# Nanobody changes against a Mucilaginibacter glycosyltransferase 2-like protein

Target, a glycosyltransferase 2-like domain-containing protein from Mucilaginibacter: MMISIIHPTKNRQELSWKTYNEWIRKADSLVGIQYILSVDTDDKINYEQTFLCDVLRMNNNSAIEAINNAAKIAVGDLIIVISDDFSCPEHWDTLLLELLKGKSDFLVKTKDGLQKTLITLPIMDRTYYTRFGYIYHPDYLHMHCDEEMTIVGHMLGRVITLDLSFPHNHYTTGKMAMDAINVKNNSTWAHGQATLDRRSKDNFGIINPLIKKEYILWK

Starting nanobody, numbered sequentially along the chain: QVQLQESGGGLEQAGDSLRLSCAASGLIFRTLAMGWFRQAPGKEREFVAYIIISDGTTYYTNSVKGRFTISRDNAKNTVYLQMNSLKPEDTAVYYCARKALILIPGGTVSRTYWGQGTQVTVSS

Computed backbone of the complex, before any changes:
């Protein structure tokens, strides 16, 4: 079983390098991992020369586009979307494959140390991804895209909660780095909320959900 | 399909020289760079030497500067690593790497292709 990692980044070579090296170093089977770094055409950093992975460079209009474009070239049976400063446990690839053995058509909730319900580090199989053809709905720019994903996963009855931790272990550093990027991302909050409200009125396009969205417990 | 075939590894004594070769075959257009990486037992894979195909610019990790030389034979799509003044700490599996650029609608994908590796062992 192959795993595809999608790692979007922008103007953050040092943080991206640290994240890349941690995930690669802590994996048991590098041959079973397709690592995709997704960057913008106007990013001046030459990731192609310094990273030992696939580098997708496209004219992305949003973080969501960067993620969804990388998903189109992902070939793994399991797809993981990470960001800078997400940490992983030792043997993370083996642990995931063992915990998910014999399961199909799923979205995974792991522990990130911050959110009890919201899925902030998406993990899904090929079957679940193929339901949509995207990781996050393309109408979002950034903010609230994960809320829709979380709600839809529960509405379909496809969320698997794992007792496995992928912490944001650089909370202060991630907060400082997020503060620089967070100004841009926060500017998408109102757009994201409007998108979430509009799509919620149409049940996120889900016909005959297994669980009604009103019954999804956020705490 | 791109294939990388390494050759030239072996057992050497400290102070000796060895030359590694890596031949690229298959789809060989749009190579950005080729290089050598190594992995000693219990250590992460590390960069050794790298050559930019378009202009011949070379890069070396500090521990091999002045001892190792990367070169390319343009006619054969082959890169070489000349390793002089070998030390026991140079003992590792040496991997050839090729960074290819693929044009796609709206952008590019760069991919790294790896050889199977060749063992270099340097005894004191």
């Amino acid at each position: 079983m192959m795993i595809s990692i999608i790692h979007p980044t922008k103007n953050r070579q040092e943080l991206s390098w640290k994240t890349y090296n941690e995930w690669i170093r802590k994996a048991d089977s590098l041959v079973g991992i397709q690592y995709i770094l997704s960057v913008d055409t106007d990013d001046k950093i030459n990731y192609e020369q310094t990273f030992l992975c696939d580098v997708l460079r496209m004219n992305n209009n949003s973080a969501i586009e960067a993620i969804n474009n990388a998903a189109k070239i992902a070939v793994g049976d399991l797809i993981i979307v990470i960001s800078d400063d997400f940490s992983c446990p030792e043997h993370w690839d083996t642990l995931l494959l063992e915990l998910l053995k014999g399961k199909s058509d799923f979205l995974v909730k792991t522990k990130d140390g911050l959110q009890k319900t919201l899925i902030t580090l998406p993990i899904m199989d090929r079957t679940y991804y193929t339901r949509f053809g995207y990781i996050y709905h393309p109408d979002y720019l950034h903010m609230h895209c994960d809320e829709e994903m979380t709600i839809v996963g529960h509405m379909l009855g496809r969320v698997i909660t794992l007792d496995l931790s992928f912490p944001h272990n650089h909370y202060t550093t991630g907060k400082m780095a997020m503060d620089a990027i967070n100004v841009k991302n926060n500017s998408t909050w109102a757009h994201g909320q409007a998108t979430l409200d509009r799509r919620s009125k149409d049940n996120f396009g889900i016909i005959n959900p297994l669980i009604k969205k009103e019954y999804i417990l956020w705490k | 399909q791109v294939q990388l075939q390494e050759s030239g590894g072996g057992l050497e004594q400290a102070g000796d020289s060895l030359r590694l070769s890596c031949a690229a075959s298959g789809l060989i257009f749009r190579t950005l760079a080729m290089g050598w990486f190594r992995q000693a037992p219990g250590k992460e894979r590390e960069f050794v030497a790298y050559i930019i195909i378009s202009d011949g610019t070379t890069y070396y990790t500090n521990s091999v500067k002045g001892r190792f030389t990367i070169s390319r034979d343009n006619a054969k799509n082959t890169v070489y690593l000349q390793m002089n003044s070998l030390k026991p700490e140079d003992t590792a599996v040496y991997y050839c790497a090729r960074k290819a650029l693929i044009l796609i609608p709206g952008g590019t994908v760069s991919r790294t292709y790896w050889g199977q590796g060749t063992q270099v062992t340097v005894s004191s």

All structures and outcomes here came from computation, and no affinity was measured.

## S110F and R111W

In the binder's CDR3, S110 lay against target E48 and made a backbone-to-backbone hydrogen bond with target V55, while R111 formed a salt bridge with target D54. Replacing both with aromatics made the modelled interface deteriorate sharply, and the starting design remained the current lead. The mutant could not be placed reliably. Added bulk and the lost charge were plausible causes, but the two changes could not be separated.

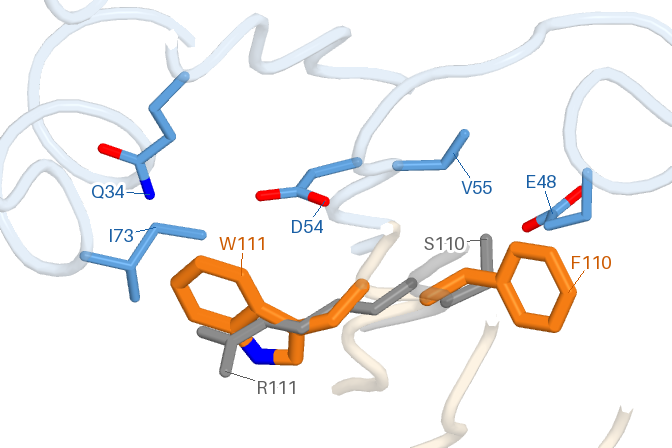
S110F and R111W near target E48, D54 and V55, with old side chains in gray, new ones in orange and target residues in blue. These views use one predicted model apiece and draw its polar contacts as dashes; the discussion ignores those that don't recur across predictions.

## A33I

Binder A33, in CDR1, had no consistent contact with the target. With isoleucine there, predicted affinity rose, and this mutant became the current lead.

I33 reached target Q49 and F51. Binder F37, Y50 and A97 also settled against F51, although F37 left target L52 and binder K99 lost its hydrogen bond to the F51 backbone. The larger hydrophobic side chain probably filled space that alanine had left empty.

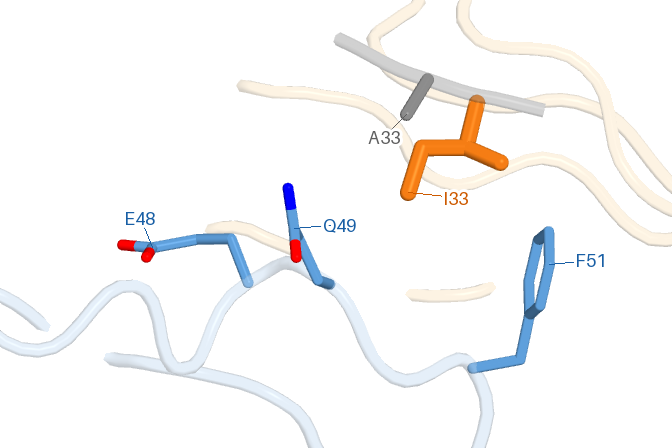
A33I beside target E48, Q49 and F51.

## R98P and G107S

These CDR3 changes replaced binder R98, which grazed target F51, and G107, which grazed target R57 and M58. Predicted affinity fell steeply, and neither was kept. No dependable binding pose emerged. Proline restricts the backbone and glycine allows conformations that other residues disfavor, so either change could have distorted the loop.

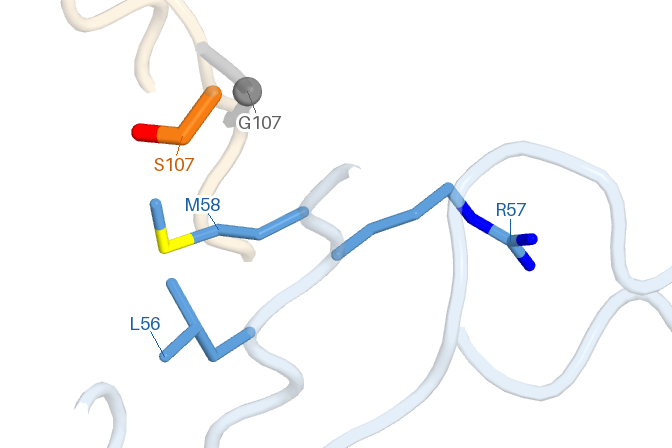
G107S near target L56, R57 and M58.

## G107L

This mutant changed only binder G107, with its faint contact to target R57 and M58. The modelled interface deteriorated badly, so the current lead stood. Again the pose was uncertain. Together with the serine mutant, this suggested that the position needed glycine's flexibility or small size, just ahead of where CDR3 paired with a target strand.

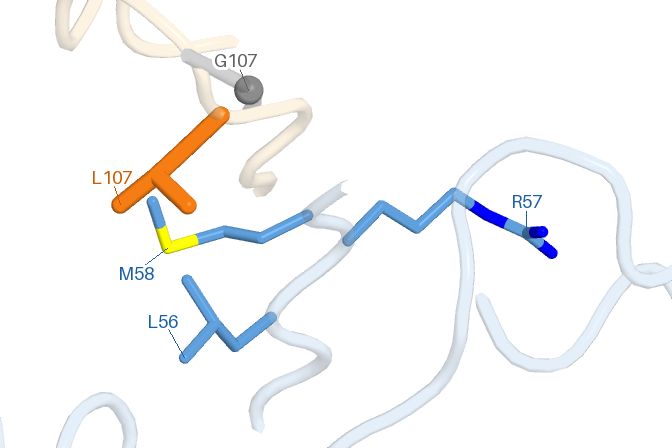
G107L, laid onto the earlier design's pose, near target L56, R57 and M58.

## I104V

Binder I104, in CDR3, only brushed target L56 and M58. Shortening it to valine left predicted affinity about level, and isoleucine was retained.

V104 made no persistent contact. Binder K99 stopped resting against target E48, and binder T112 lost a hydrogen bond to the target F51 backbone. The extra carbon of isoleucine apparently contributed little.

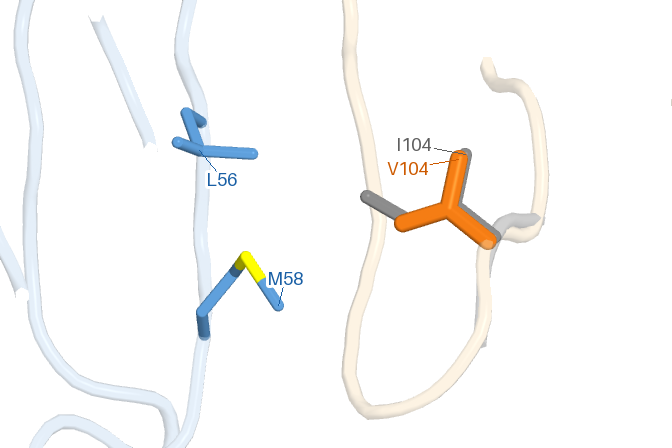
I104V beside target L56 and M58.

## T108R

Binder T108, in CDR3, was hydrogen-bonded backbone to backbone with R57 in the target strand. Arginine here was expected to hurt binding and was not carried forward.

The backbone bond survived, but R108 lay against R57, bringing like charges together, and repulsion was the likely cost. The contacts also rearranged elsewhere: binder I33, F37 and Y50 left target F51, F37 returned to target L52, and binder E44 met target R25.

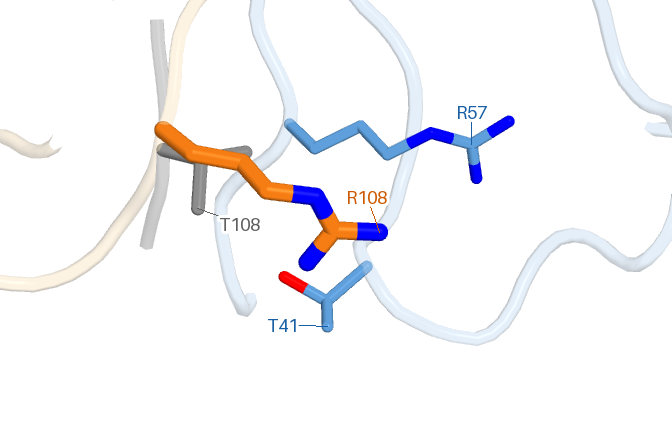
T108R with target T41 and R57.

## R98K and S110T

Two conservative CDR3 changes came together, at binder R98, lightly touching target F51, and binder S110, against target E48 and bonded to the V55 backbone. The modelled interface deteriorated, and both were dropped.

K98 had no stable contact. T110 kept serine's interactions and added a hydrogen bond to the V55 backbone, while binder K99 and T112 lost their packing against F51. An extra hydrogen bond thus did not guarantee a better prediction, though neither change could be blamed individually.

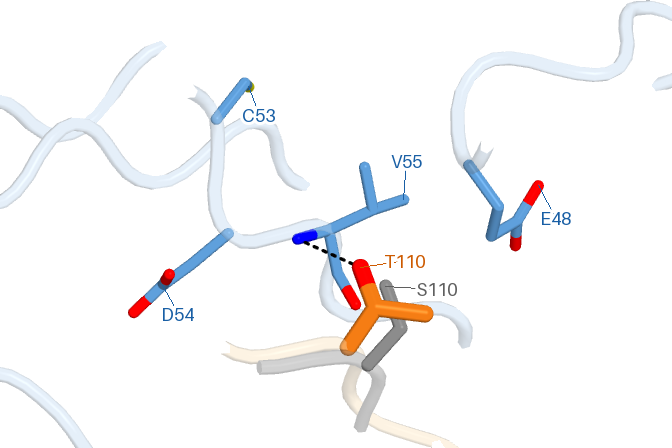
S110T among target E48, C53, D54 and V55.

## Y50H

Binder Y50, in CDR2, rested against target F51. Histidine made essentially no difference to predicted affinity, so the current lead kept tyrosine. H50 touched the same phenylalanine, suggesting that a smaller ring served equally well.

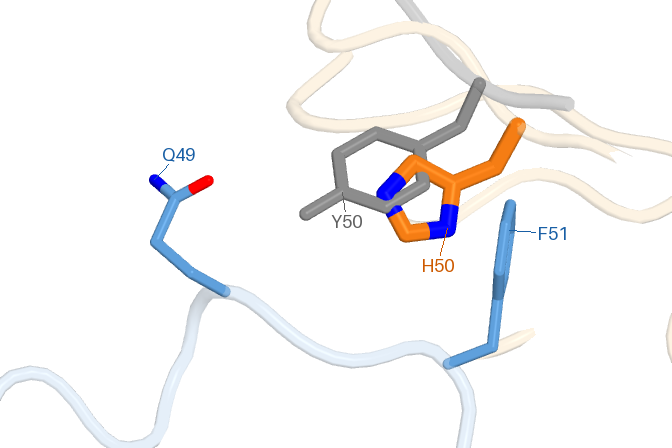
Y50H near target Q49 and F51.

## R111W

In the current lead, binder R111 had its salt bridge with target D54 and a hydrogen bond to the target I73 backbone. When tryptophan replaced it, this time alone, predicted affinity fell, and the change was set aside.

W111 lay against D54 and I73 without either polar interaction. Binder I33, F37 and Y50 lost target F51, while binder L32 gained target E48 and Q49. A bulky, mostly nonpolar ring was probably a poor partner for the aspartate.

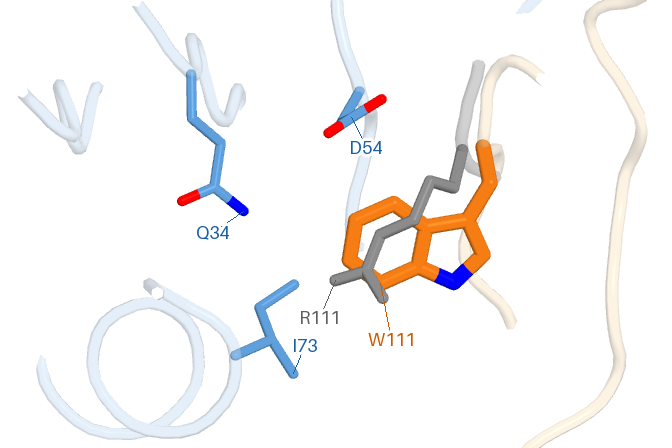
R111W with target Q34, D54 and I73.

## S110R

Binder S110 sat against target E48, with its backbone paired to target V55. The change to arginine was expected to hurt greatly, and serine stayed.

R110 kept the backbone bond and formed a salt bridge with E48, but the binder's pose shifted. The likely problem was fitting a long side chain into this spot. That would also fit the earlier phenylalanine and threonine mutants, although each carried a second change.

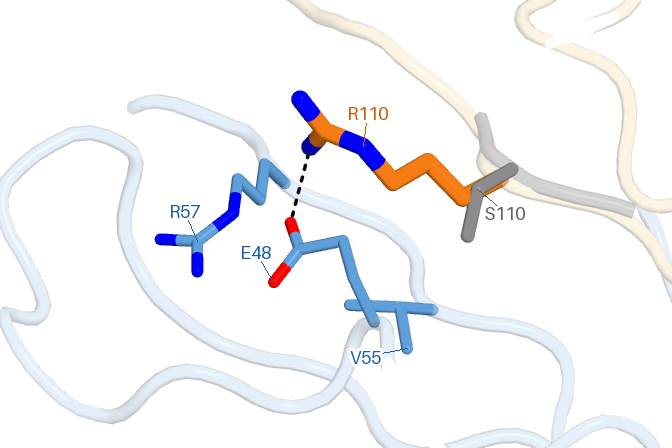
S110R near target E48, V55 and R57.

## G35R and R111H

Binder G35, in CDR1, hardly reached target F51, while binder R111 engaged target D54 and the I73 backbone. With both changed, the modelled interface improved, and the mutant became the current lead, carrying A33I, G35R and R111H.

R35 hydrogen-bonded to the target Q49 backbone and lay along target L52. H111 stayed against D54, with a hydrogen bond in place of the salt bridge. Binder I33, F37 and Y50 gave up F51, but F37 regained L52 and binder K99 regained the F51 backbone. The hydrophobic cluster around F51 was evidently dispensable. Either new residue might have supplied the gain.

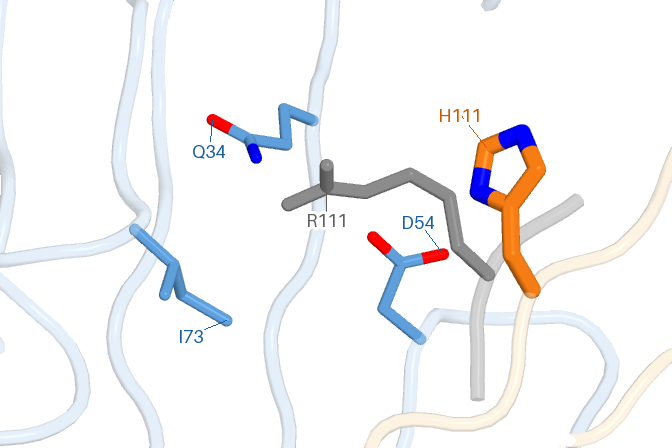
R111H with target Q34, D54 and I73.

## D55S

Binder D55, in CDR2, had no lasting contact with the target. Predicted affinity rose with serine, and D55S joined the current lead. S55 made no regular contact either, so the contacts did not explain the gain. Removing a negative charge or altering the loop's shape might have helped indirectly.

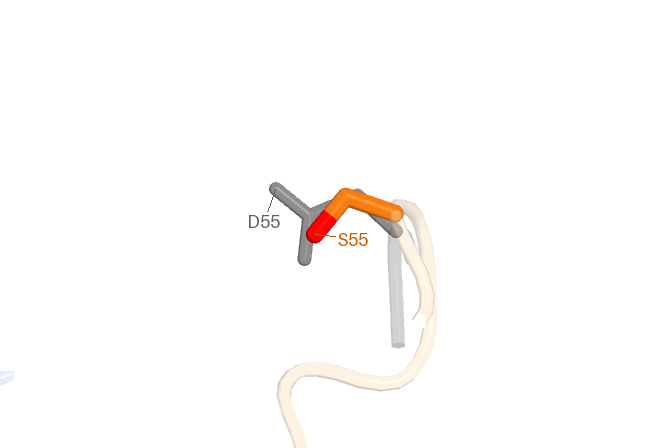
D55S, with no target residue close enough to be drawn.

## R35S and H111A

Binder R35 held the target Q49 backbone and touched L52, and binder H111 was hydrogen-bonded to target D54. Shrinking both caused a large fall in predicted affinity, leaving the current lead in place.

S35 no longer engaged the target, and A111 only skimmed D54. Binder F37 also lost target L52, and binder T112 lost its hydrogen bond to that residue's backbone. The short side chains probably could not bridge the gaps, though their separate costs were unknown.

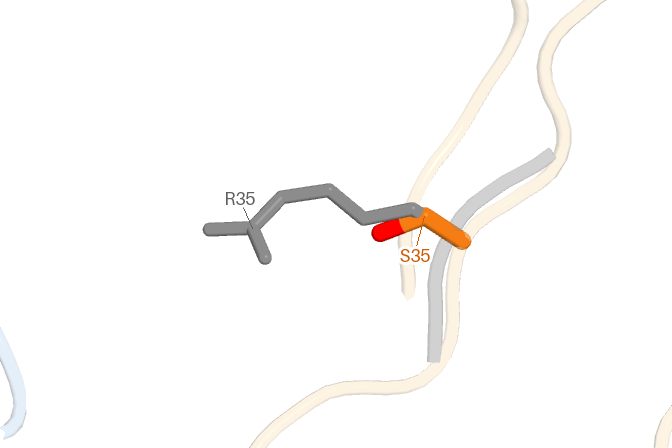
R35S, with the old binder laid onto the new pose and no target residue close enough to be drawn.

## I52H

Binder I52, in CDR2, made glancing contact with target Q49. The modelled interface deteriorated with histidine, which was not adopted.

H52 was just as marginal to Q49, while binder K99 traded its hydrogen bond to the target E48 backbone for simple packing. The effect may have been indirect, since the contacts at position 52 itself offered no explanation.

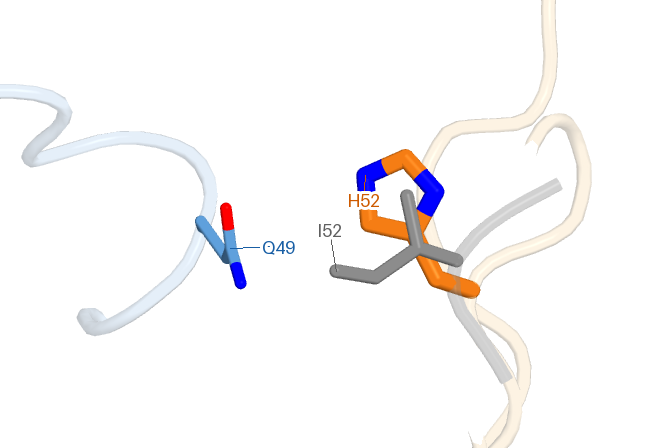
I52H near target Q49.

## V109A

In the current lead, binder V109 in CDR3 lightly touched target V55, L56 and I73. Trimming it to alanine was expected to hurt severely, so valine remained.

A109 no longer reached I73, and the pose moved. Binder R35 lost the target Q49 backbone, F37 lost target L52, and S110 lost its contact with target E48. Valine is hydrophobic and favors extended backbones, so it probably held this stretch in register with the target strand despite its modest contacts.

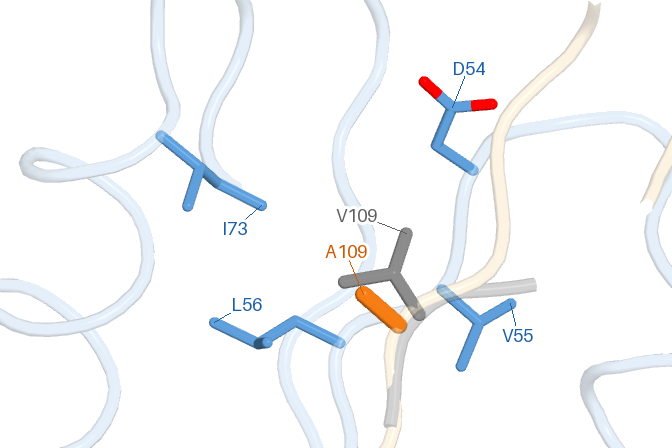
V109A among target D54, V55, L56 and I73.

## H111R

This mutant restored the original arginine in place of binder H111, which lay against target D54 and hydrogen-bonded to it. Predicted affinity fell, and histidine was kept.

The salt bridge returned, but binder K99 lost its hydrogen bond to the target E48 backbone. This isolated a preference for histidine in this background. A compact hydrogen-bonding ring seemed to suit D54 better than a long charged chain, and the tryptophan and alanine mutants were consistent with a need for polar contact.

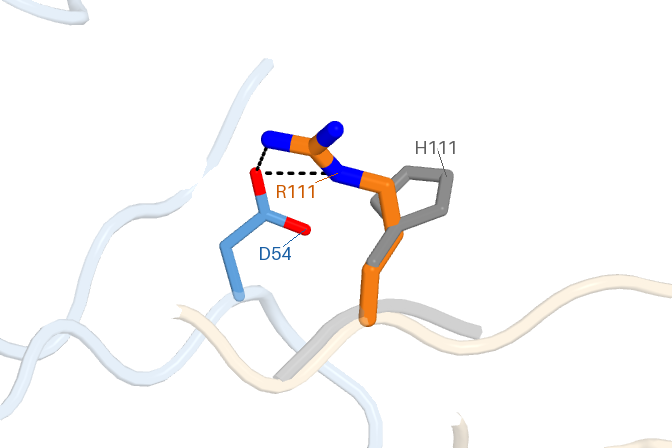
H111R beside target D54.

## R35L

Binder R35 hydrogen-bonded to the target Q49 backbone and ran alongside target L52. With leucine, the modelled interface deteriorated, and the current lead was unchanged.

L35 had only a faint contact with L52, and its side chain could not donate a hydrogen bond. Binder K99 also lost the target C53 backbone. As the serine mutant had suggested, this position probably needed both length and a polar tip.

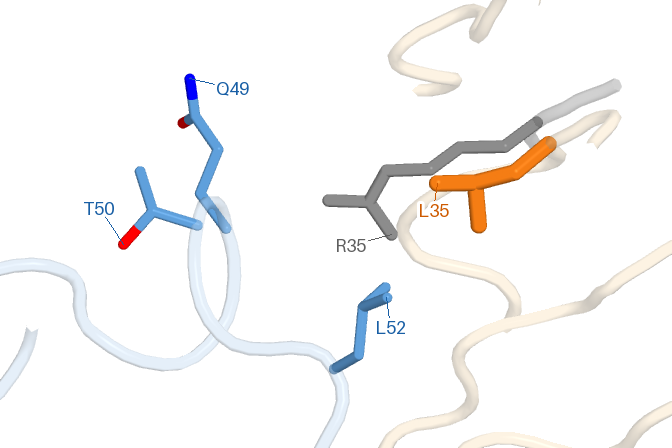
R35L near target Q49, T50 and L52.

## What the predictions favored

The best design carried A33I, G35R, D55S and R111H. Its interface was confidently modelled, and its predicted binding was far better than that of the start.

Final nanobody: QVQLQESGGGLEQAGDSLRLSCAASGLIFRTLIMRWFRQAPGKEREFVAYIIISSGTTYYTNSVKGRFTISRDNAKNTVYLQMNSLKPEDTAVYYCARKALILIPGGTVSHTYWGQGTQVTVSS

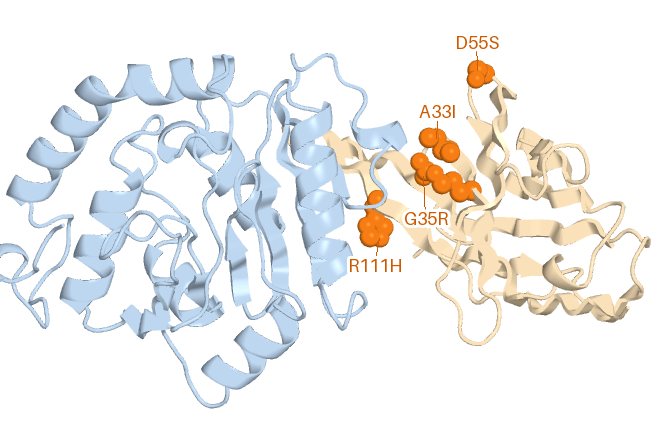
The final complex, with the target in pale blue, the binder in pale orange and the side chains that differ from the start as orange spheres.

The predictions favored a binder that paired with the target's D54–M58 strand and supplied hydrogen bonds to the backbone of the preceding helix and loop. Along the strand, binder T108 and S110 paired with target R57 and V55, with flexible G107 and hydrophobic V109 apparently supporting them. Position 110 did best with small serine, and position 111 with histidine facing target D54.

At the helix and loop, long donor side chains were favored: binder R35 reached the target Q49 backbone, and K99 reached those of E48, F51 and C53. Binder T112 added a hydrogen bond to the target L52 backbone, while hydrophobic I33 and F37 covered target Q49 and L52. Away from these contacts, the models preferred serine to aspartate at binder position 55 and isoleucine to histidine at 52.

The changes to avoid, by these predictions, were replacing binder G107, shrinking R35 or V109, adding bulk at S110, putting tryptophan at 111, and placing a positive charge beside target R57. Even a salt bridge to target E48 or D54 did not make up for a side chain that appeared to fit poorly.